A histidine, set among the greasy side chains of a helical surface, is the landmark of this site on a glycosyltransferase family 2 protein from Enterobacteriaceae. The binder is a nanobody, numbered sequentially along its chain. All structures and binding effects here come from calculation, not experiment.

Target: MNCKSLFITVSYNNIKATICYIHSWLELNDSETNILIVVDNSTEEDSLLKSMLEKYNHIHYVRQRSNKGYMSGCNFGLVYAKNILNVKPETIIYTNNDITFETSDLISQVVNIFKNDPEIAVVAPAVWDVNEKKELNPFMLNRPALKHFIIMKAIYSNFITAKIVDWISKHRPRKKKIIPVKGCELYAPHGSIFMLKGDWFYDDLPDDAYFLYGEEISIAERCLKMGKKVKMFPNIIIHHHSHSTTGASLSYFTYKAKKKAISYLLKQYEWK

Starting nanobody: EVQLVESGGGLVQAGGSLRLSCVASGITIETSLMAWYRQPPGNERDWVATIYRGHIFYADSVKGRFTVSRDNAKNTLYLQMNSLEPEDTATYYCWDVDNNIWGQGTLVTVSS

Co-folded model of the target and the binder:
């Protein structure tokens, strides 16, 4: 049977965040007639999460044996919904597992936005990080220039250079972000939550060829290629619960992942 | 060292009520991920309920009949079981998920 929305979240070695997420999702209006897929790509199968979720008819626990990244996990869940559950939703919603939903009628609002404006392929809500006390959307208001990627490639050519620049950017005063008004177009939505038009993504999955970074830009570039738009709706409110990144230095793993993503984005798309 | 001690099990007639207790030492119940499981005779342990801070989840078979609560001052987790059915007959365990520590269990027998 069709549903209005299909939510997919990825749980990686963090069941406590996933528990809070599921509780928040269950409190959404109409959640019981919609579907949530929890993709577990943790090091080992989470037996408690599996036991808890097998009791629900509309929440599905799915095991992806290896962590191939956020988008790969979400796409894995979408393929499961398509091929095993035979679900064809009006909207597909990819989420981190560390968010909570603060707008109880989120599902109906997103469905109505897509119904009323066929040029919209992605809805961007307000995403407030409660720990860092900042708005995360838009990820990028405008399409970056080629020089942005050239500079990033240069910085990420060396781990020490990348680590130094990362430190400097964390200690510089933040420039005040201009939060777009309702219905305003933006380039790239923040990856903590992607609210996707079902028709445009159901059979043509988001790009998951990279491990980390670039998912926001990939979604943005997909919309440009289709002649569709990403629009901001800040009356829809999401809270993001980042748990401990203050003062953390750039790890070598993260450096390598971002270096690969920068190279991939330069090859994959044309920048001016 | 973490210890969990369940109590409050016993024999009760169908439709009756019992309250189970799980007294913890070596952890703080208020901030711990805790679960209730039950093991019916001759069967595997089956999930009953989970509590983490203010988030509480119940298996469909017990939803509306069972209530999880805690007393932080006594560091004790409770399972209030109402409208008991013979199918609820099991040994009930509390589980400290973070440390993978189980209590000894308390037997509940529901007679028809």

That histidine is the target's His23. Nearby are its hydrophobic Ile19, Leu48 and Met52, along with Lys16 and Lys55, which form salt bridges with the binder's Asp98 and Asp46, respectively.

Trial 1 pairs T50Y with Y52T in CDR2, which is predicted to strongly disfavor binding. The binder's Thr50 rests on the target's Met52, and its Tyr52 covers the target's Lys16 and Cys20. The variant has no reliable pose. A ring may crowd the first spot while threonine underfills the second.

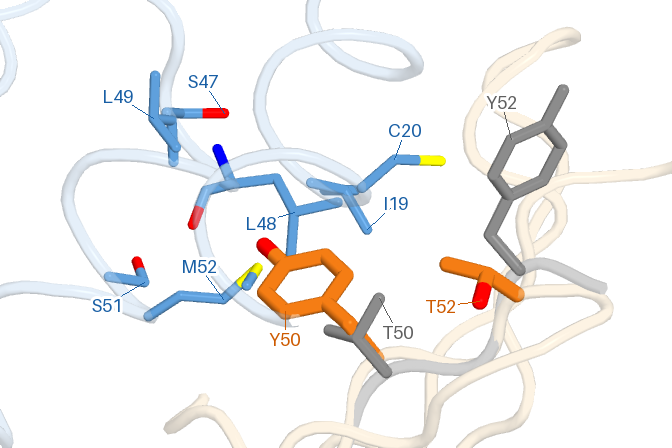
T50Y and Y52T overlaid on the earlier pose near the target's Ile19, Cys20 and Met52, with old side chains gray, new ones orange and target residues blue. Only one of the repeated predictions is pictured each time, with dashes for its possible hydrogen bonds; the text counts only contacts that most of the models share.

In trial 2, applying A59W and D98W sends predicted binding sharply down. The binder's Ala59 only grazes the target's Lys55, while Asp98 in CDR3 pairs with the target's Lys16. No convincing pose emerges. Tryptophan cannot form that salt bridge, and two bulky rings may be hard to fit.

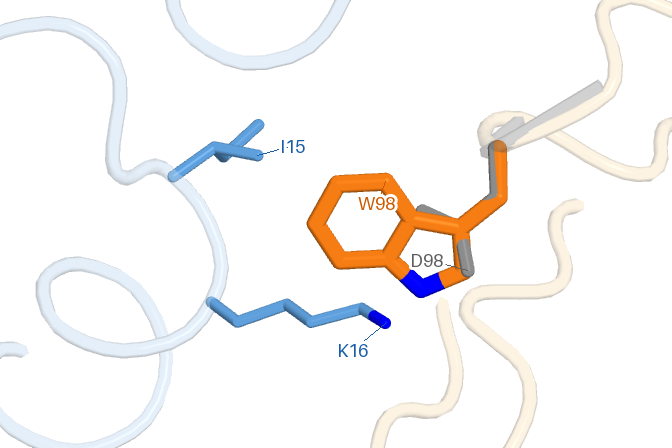
D98W overlaid on the earlier pose beside the target's Ile15 and Lys16.

With L33P and Y52R in trial 3, modelled engagement of the target wanes severely. The binder's Leu33, in CDR1, lies against the target's Ile15, Lys16, Ile19 and Leu48. The new pose is uncertain, but proline could distort that loop, and arginine in place of the binder's Tyr52 would bring a positive charge toward the target's Lys16.

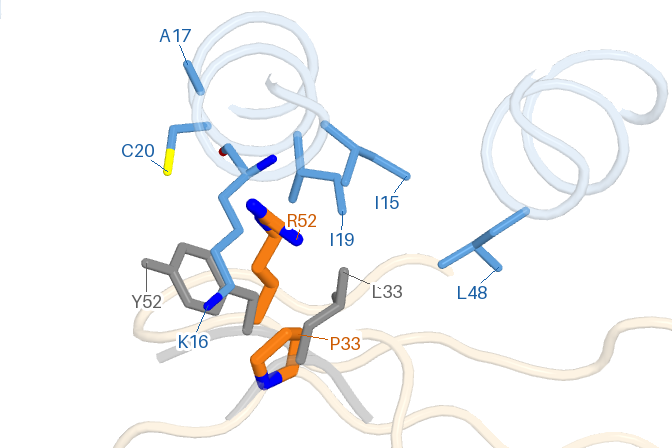
Y52R and L33P overlaid on the earlier pose near the target's Lys16, Ile19, Cys20 and Leu48.

Trial 4 brings Y52W and F57L, and modelling suggests a large gain in affinity. The binder's Trp52 meets the target's Cys20, His23 and Thr100, where tyrosine met Lys16 and Cys20. Its Leu57 keeps only the target's His23 and Leu26, giving up phenylalanine's contacts with Ile19, Ile22 and Met52.

The pose shifts, loosening some packing by the binder's Leu33 and Thr50. In exchange, its framework gains hydrogen bonds, from Tyr37 to the backbone of the target's Leu48, and from Asp46 and the Trp47 backbone to the target's Ser51. Redistributing bulk across CDR2 may seat the nanobody better, though neither mutation can be credited alone. Both enter the running best.

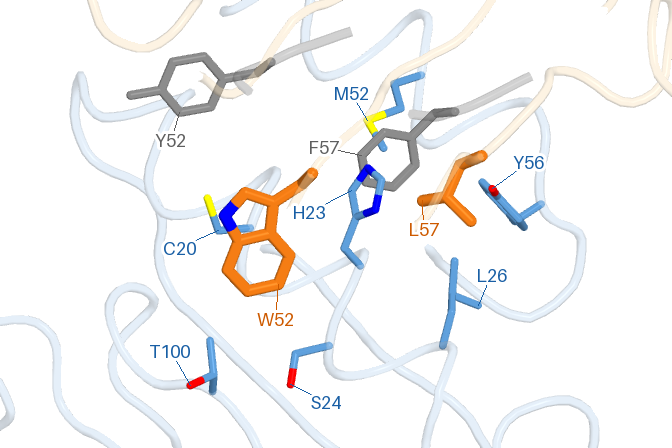
F57L and Y52W with the target's Cys20, His23, Leu26 and Thr100.

Trial 5 adds L33K and R53V, a pair expected to weigh heavily against binding. The binder's Leu33 now rests on the target's Lys16 and Ile19, while Arg53 has no lasting contact. The variant finds no dependable pose. I suspect the new lysine, a positive charge beside both a hydrophobic patch and another lysine.

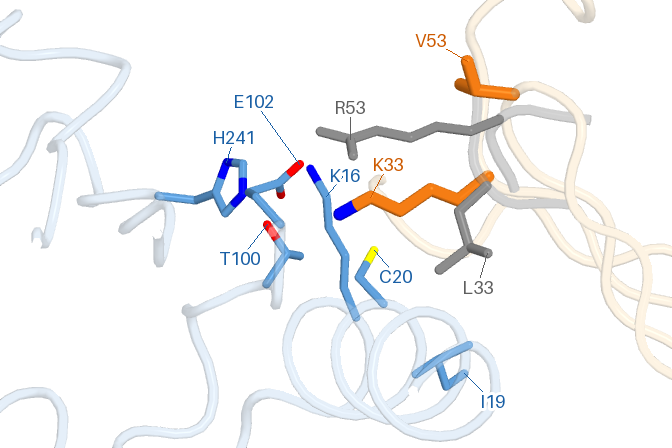
L33K and R53V overlaid on the earlier pose near the target's Lys16, Ile19 and Cys20.

If I51Y and L57D are applied, as in trial 6, computed binding falls steeply. The binder's Ile51 just brushes the target's His23, and tyrosine there holds no contact. Asp57 trades leucine's packing on the target's His23 and Leu26 for a hydrogen bond to His23 and a contact with Met52.

As the pose moves, the binder gains a few contacts but loses its salt bridge to the target's Lys55 and framework hydrogen bonds to the target's Leu48 and Ser51. The new bonds probably cannot repay those losses and the cost of putting a carboxylate in greasy surroundings.

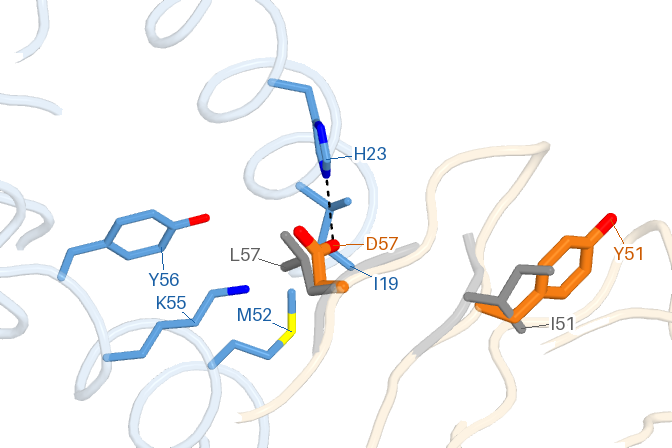
L57D and I51Y near the target's Ile19, His23 and Met52, with the old binder laid onto the new pose.

For trial 7's L57V and V97N variant, predicted engagement persists about unchanged. The binder's Val57 keeps the target's His23 and swaps Leu26 for Met52. In CDR3, Val97 lies on the target's Lys16, whereas Asn97 merely skims the target's Ile15 and Leu48. The pose adjusts, and the binder's Leu33 leaves the target's Ile19 for Ile15 and Leu48. These trades seem to cancel, and the running best stays.

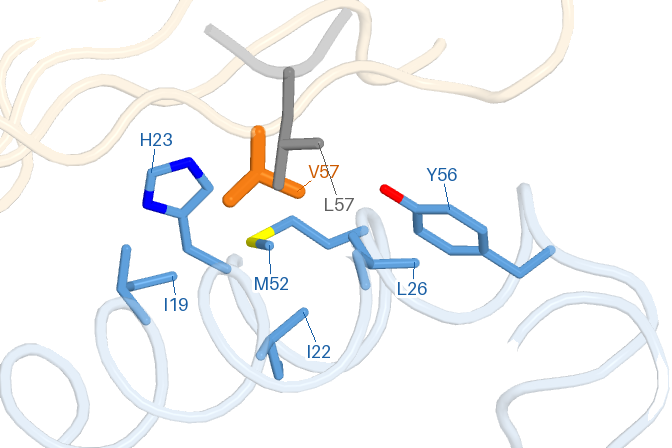
L57V with the target's Ile19, His23, Leu26 and Met52.

Upon I56A, L57F and D98G in trial 8, the model has the binder losing much of its affinity. Ala56 drops the binder's faint touch on the target's His23, while Phe57 keeps the target's His23 and Leu26 and adds Glu27. Gly98 cannot make the salt bridge to the target's Lys16. The binder's His55 also lets go of the target's His23, and its Thr50 leaves the target's Ile19. Weakening both the charge pair and the grip on the histidine plausibly explains the drop.

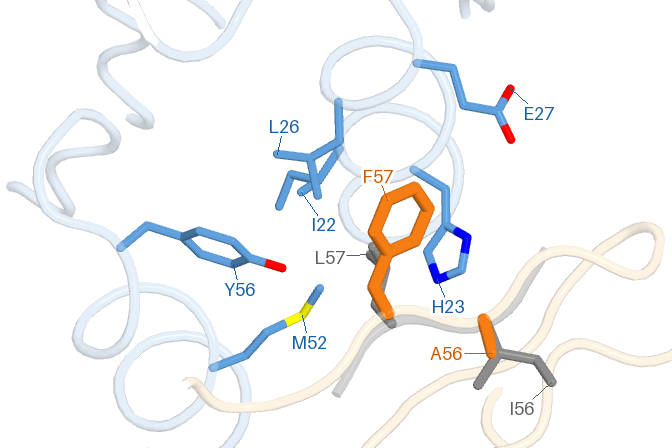
L57F and I56A with the target's His23, Leu26 and Glu27.

Trial 9 combines T50G and N100D, which are predicted to favor binding. Glycine gives up the binder's Thr50 contacts with the target's Ile19 and His23, including a hydrogen bond to the histidine. The binder's residue 100 has no steady contact as either asparagine or aspartate, so the mutated residues' own contacts do not explain the gain.

The pose does shift. The binder's Leu33 regains the target's Leu48, its Tyr37 takes over hydrogen bonding to the target's Ser51, and its Leu57 now nestles among the target's Ile19, Ile22, His23 and Met52. Both mutations carry forward.

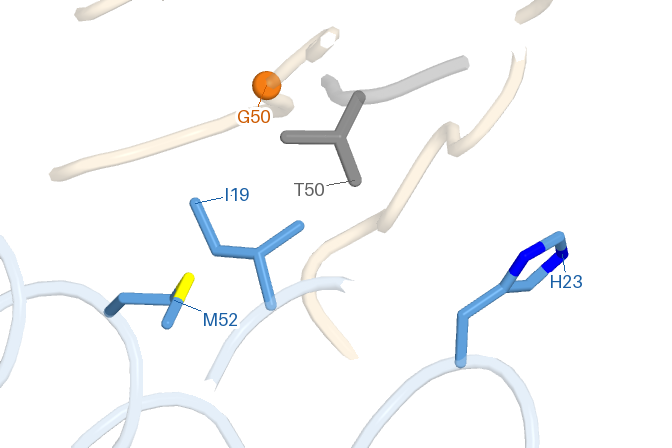
T50G with the target's Ile19, His23 and Met52.

Apply L57F and Y58F, as trial 10 does, and expected binding plunges. No trustworthy pose remains. Phenylalanine works at binder position 57 in the starting design, but may be too large for the niche leucine now fills. The binder's Tyr58 bonds to the target's Tyr56 through its backbone, which phenylalanine could also do in principle.

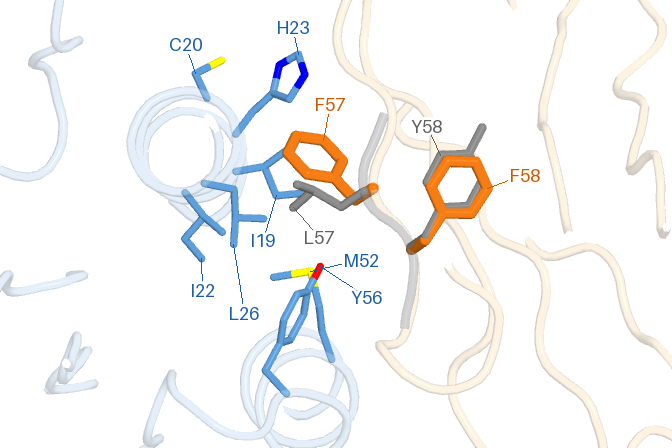
L57F and Y58F overlaid on the earlier pose near the target's Ile19, His23, Met52 and Tyr56.

In trial 11, modelled engagement by the A59K and W95L variant fades drastically. The binder's Ala59 sits against the target's Lys55, and Trp95 in CDR3 covers the target's Leu48. With no credible pose to inspect, I can only infer that lysine meets a like charge, that leucine offers too little surface, or both.

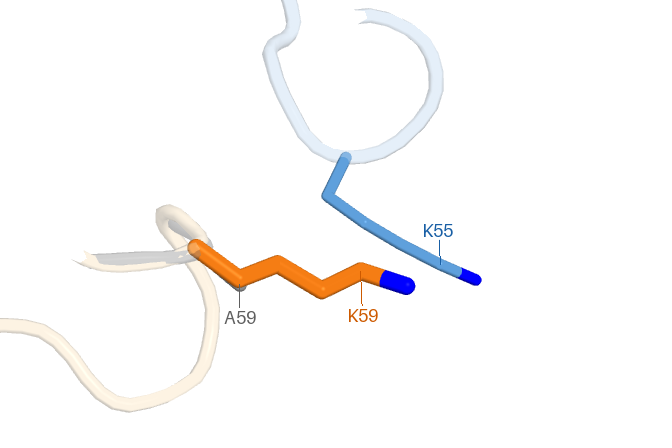
A59K overlaid on the earlier pose beside the target's Lys55.

Trial 12 introduces L57S and Y58V, and modelling points to a major loss of affinity. The variant cannot be placed with confidence. Serine is small and polar for the hollow that the binder's Leu57 fills between the target's Ile19, Ile22, His23 and Met52. Valine at binder position 58 might also disturb the backbone bond to the target's Tyr56.

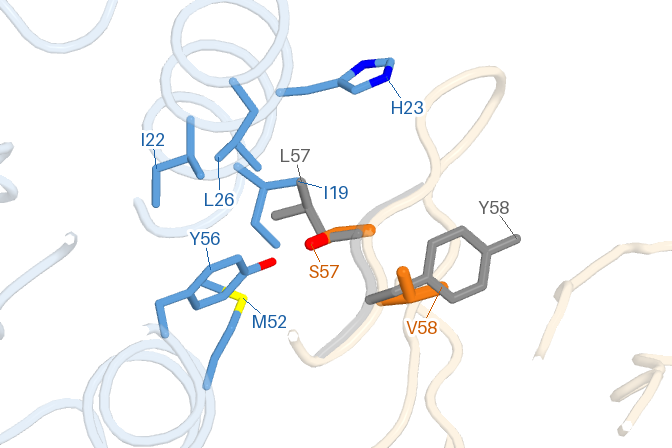
L57S and Y58V overlaid on the earlier pose near the target's Ile19, Ile22, Met52 and Tyr56.

W52E and I56H, in trial 13, are computed to strongly disfavor binding. The binder's Trp52 now leans on the target's Lys16, and its Ile56 hardly reaches the target's His23. Glutamate might seem a natural partner for lysine, yet no secure pose appears. The ring's broad surface may matter more here than an opposite charge.

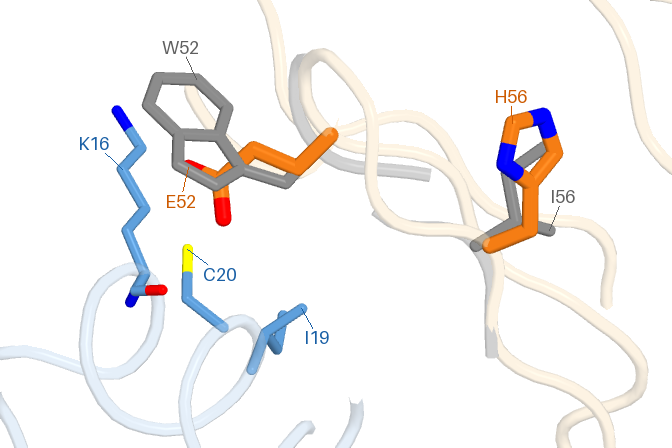
W52E and I56H overlaid on the earlier pose near the target's Lys16, Ile19 and Cys20.

When trial 14 applies L33S, G54D and Y58I, predicted binding goes far down. The binder's Leu33 spans the target's Lys16, Ile19 and Leu48, its Gly54 skims the target's His23, and its Tyr58 holds the backbone bond to the target's Tyr56. The new pose is unresolved. Serine likely leaves hydrophobic surface uncovered, though either other mutation could strain CDR2.

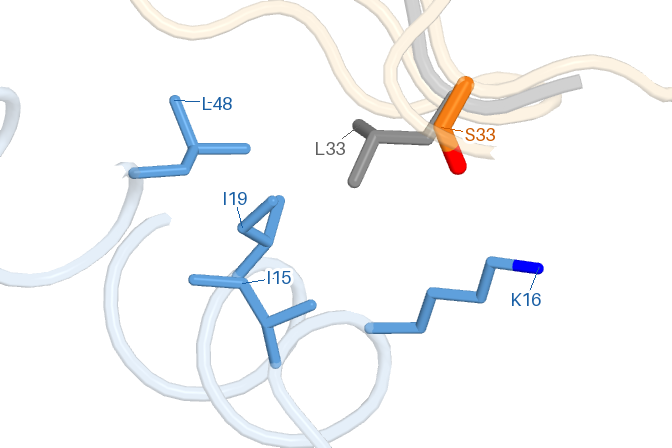
L33S overlaid on the earlier pose near the target's Lys16, Ile19 and Leu48.

With G50T, R53Q and H55Y in trial 15, computed engagement intensifies. The binder's restored Thr50 rests on the target's Met52, where glycine had no steady contact. Gln53, like the arginine before it, holds no lasting contact. The binder's Tyr55 lies on the target's Cys20 and His23 as histidine did, but without the hydrogen bond. Fuller packing may outweigh that loss and two others, at the binder's Asp46 and Asp60. All three mutations are kept.

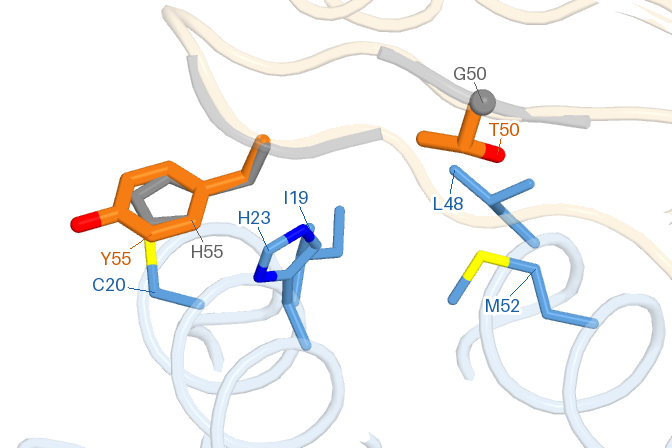
H55Y and G50T with the target's Cys20, His23 and Met52.

This is the best design overall. It differs from the start by Y52W, R53Q, H55Y, F57L and N100D, has a confidently modelled interface, and is predicted to bind far better.

Final nanobody: EVQLVESGGGLVQAGGSLRLSCVASGITIETSLMAWYRQPPGNERDWVATIWQGYILYADSVKGRFTVSRDNAKNTLYLQMNSLEPEDTATYYCWDVDNDIWGQGTLVTVSS

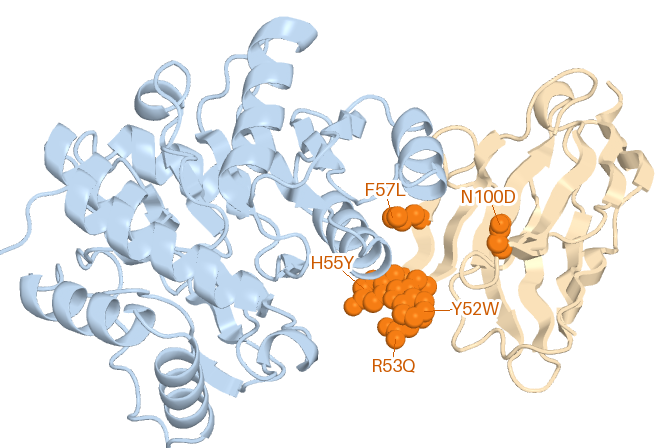
The whole final complex, with the target pale blue, the binder pale orange and side chains that differ from the start as orange spheres.

The predictions favor hydrophobic coverage of these helices, with an acid for each flanking lysine. On the binder, that means Leu33 and Trp95 over the target's Leu48, Trp47 and a small residue 50 near the target's Met52, and aromatics at 52 and 55 along the target's Lys16, Ile19, Cys20 and His23. Binder position 57 suits a medium aliphatic side chain, leucine or perhaps valine. Keep the binder's Asp98 for the target's Lys16, Asp46 for Lys55, Tyr37 for Ser51, and the Tyr58 backbone for Tyr56.

Since mutations always came in groups, the warnings are inferences. The predictions argue against proline or polar residues at binder position 33, losing the ring at 52, polar residues at 57, and bulk at 50 or 59. They also discourage restoring phenylalanine at 57 alongside Trp52, and placing positive charges opposite the target's lysines.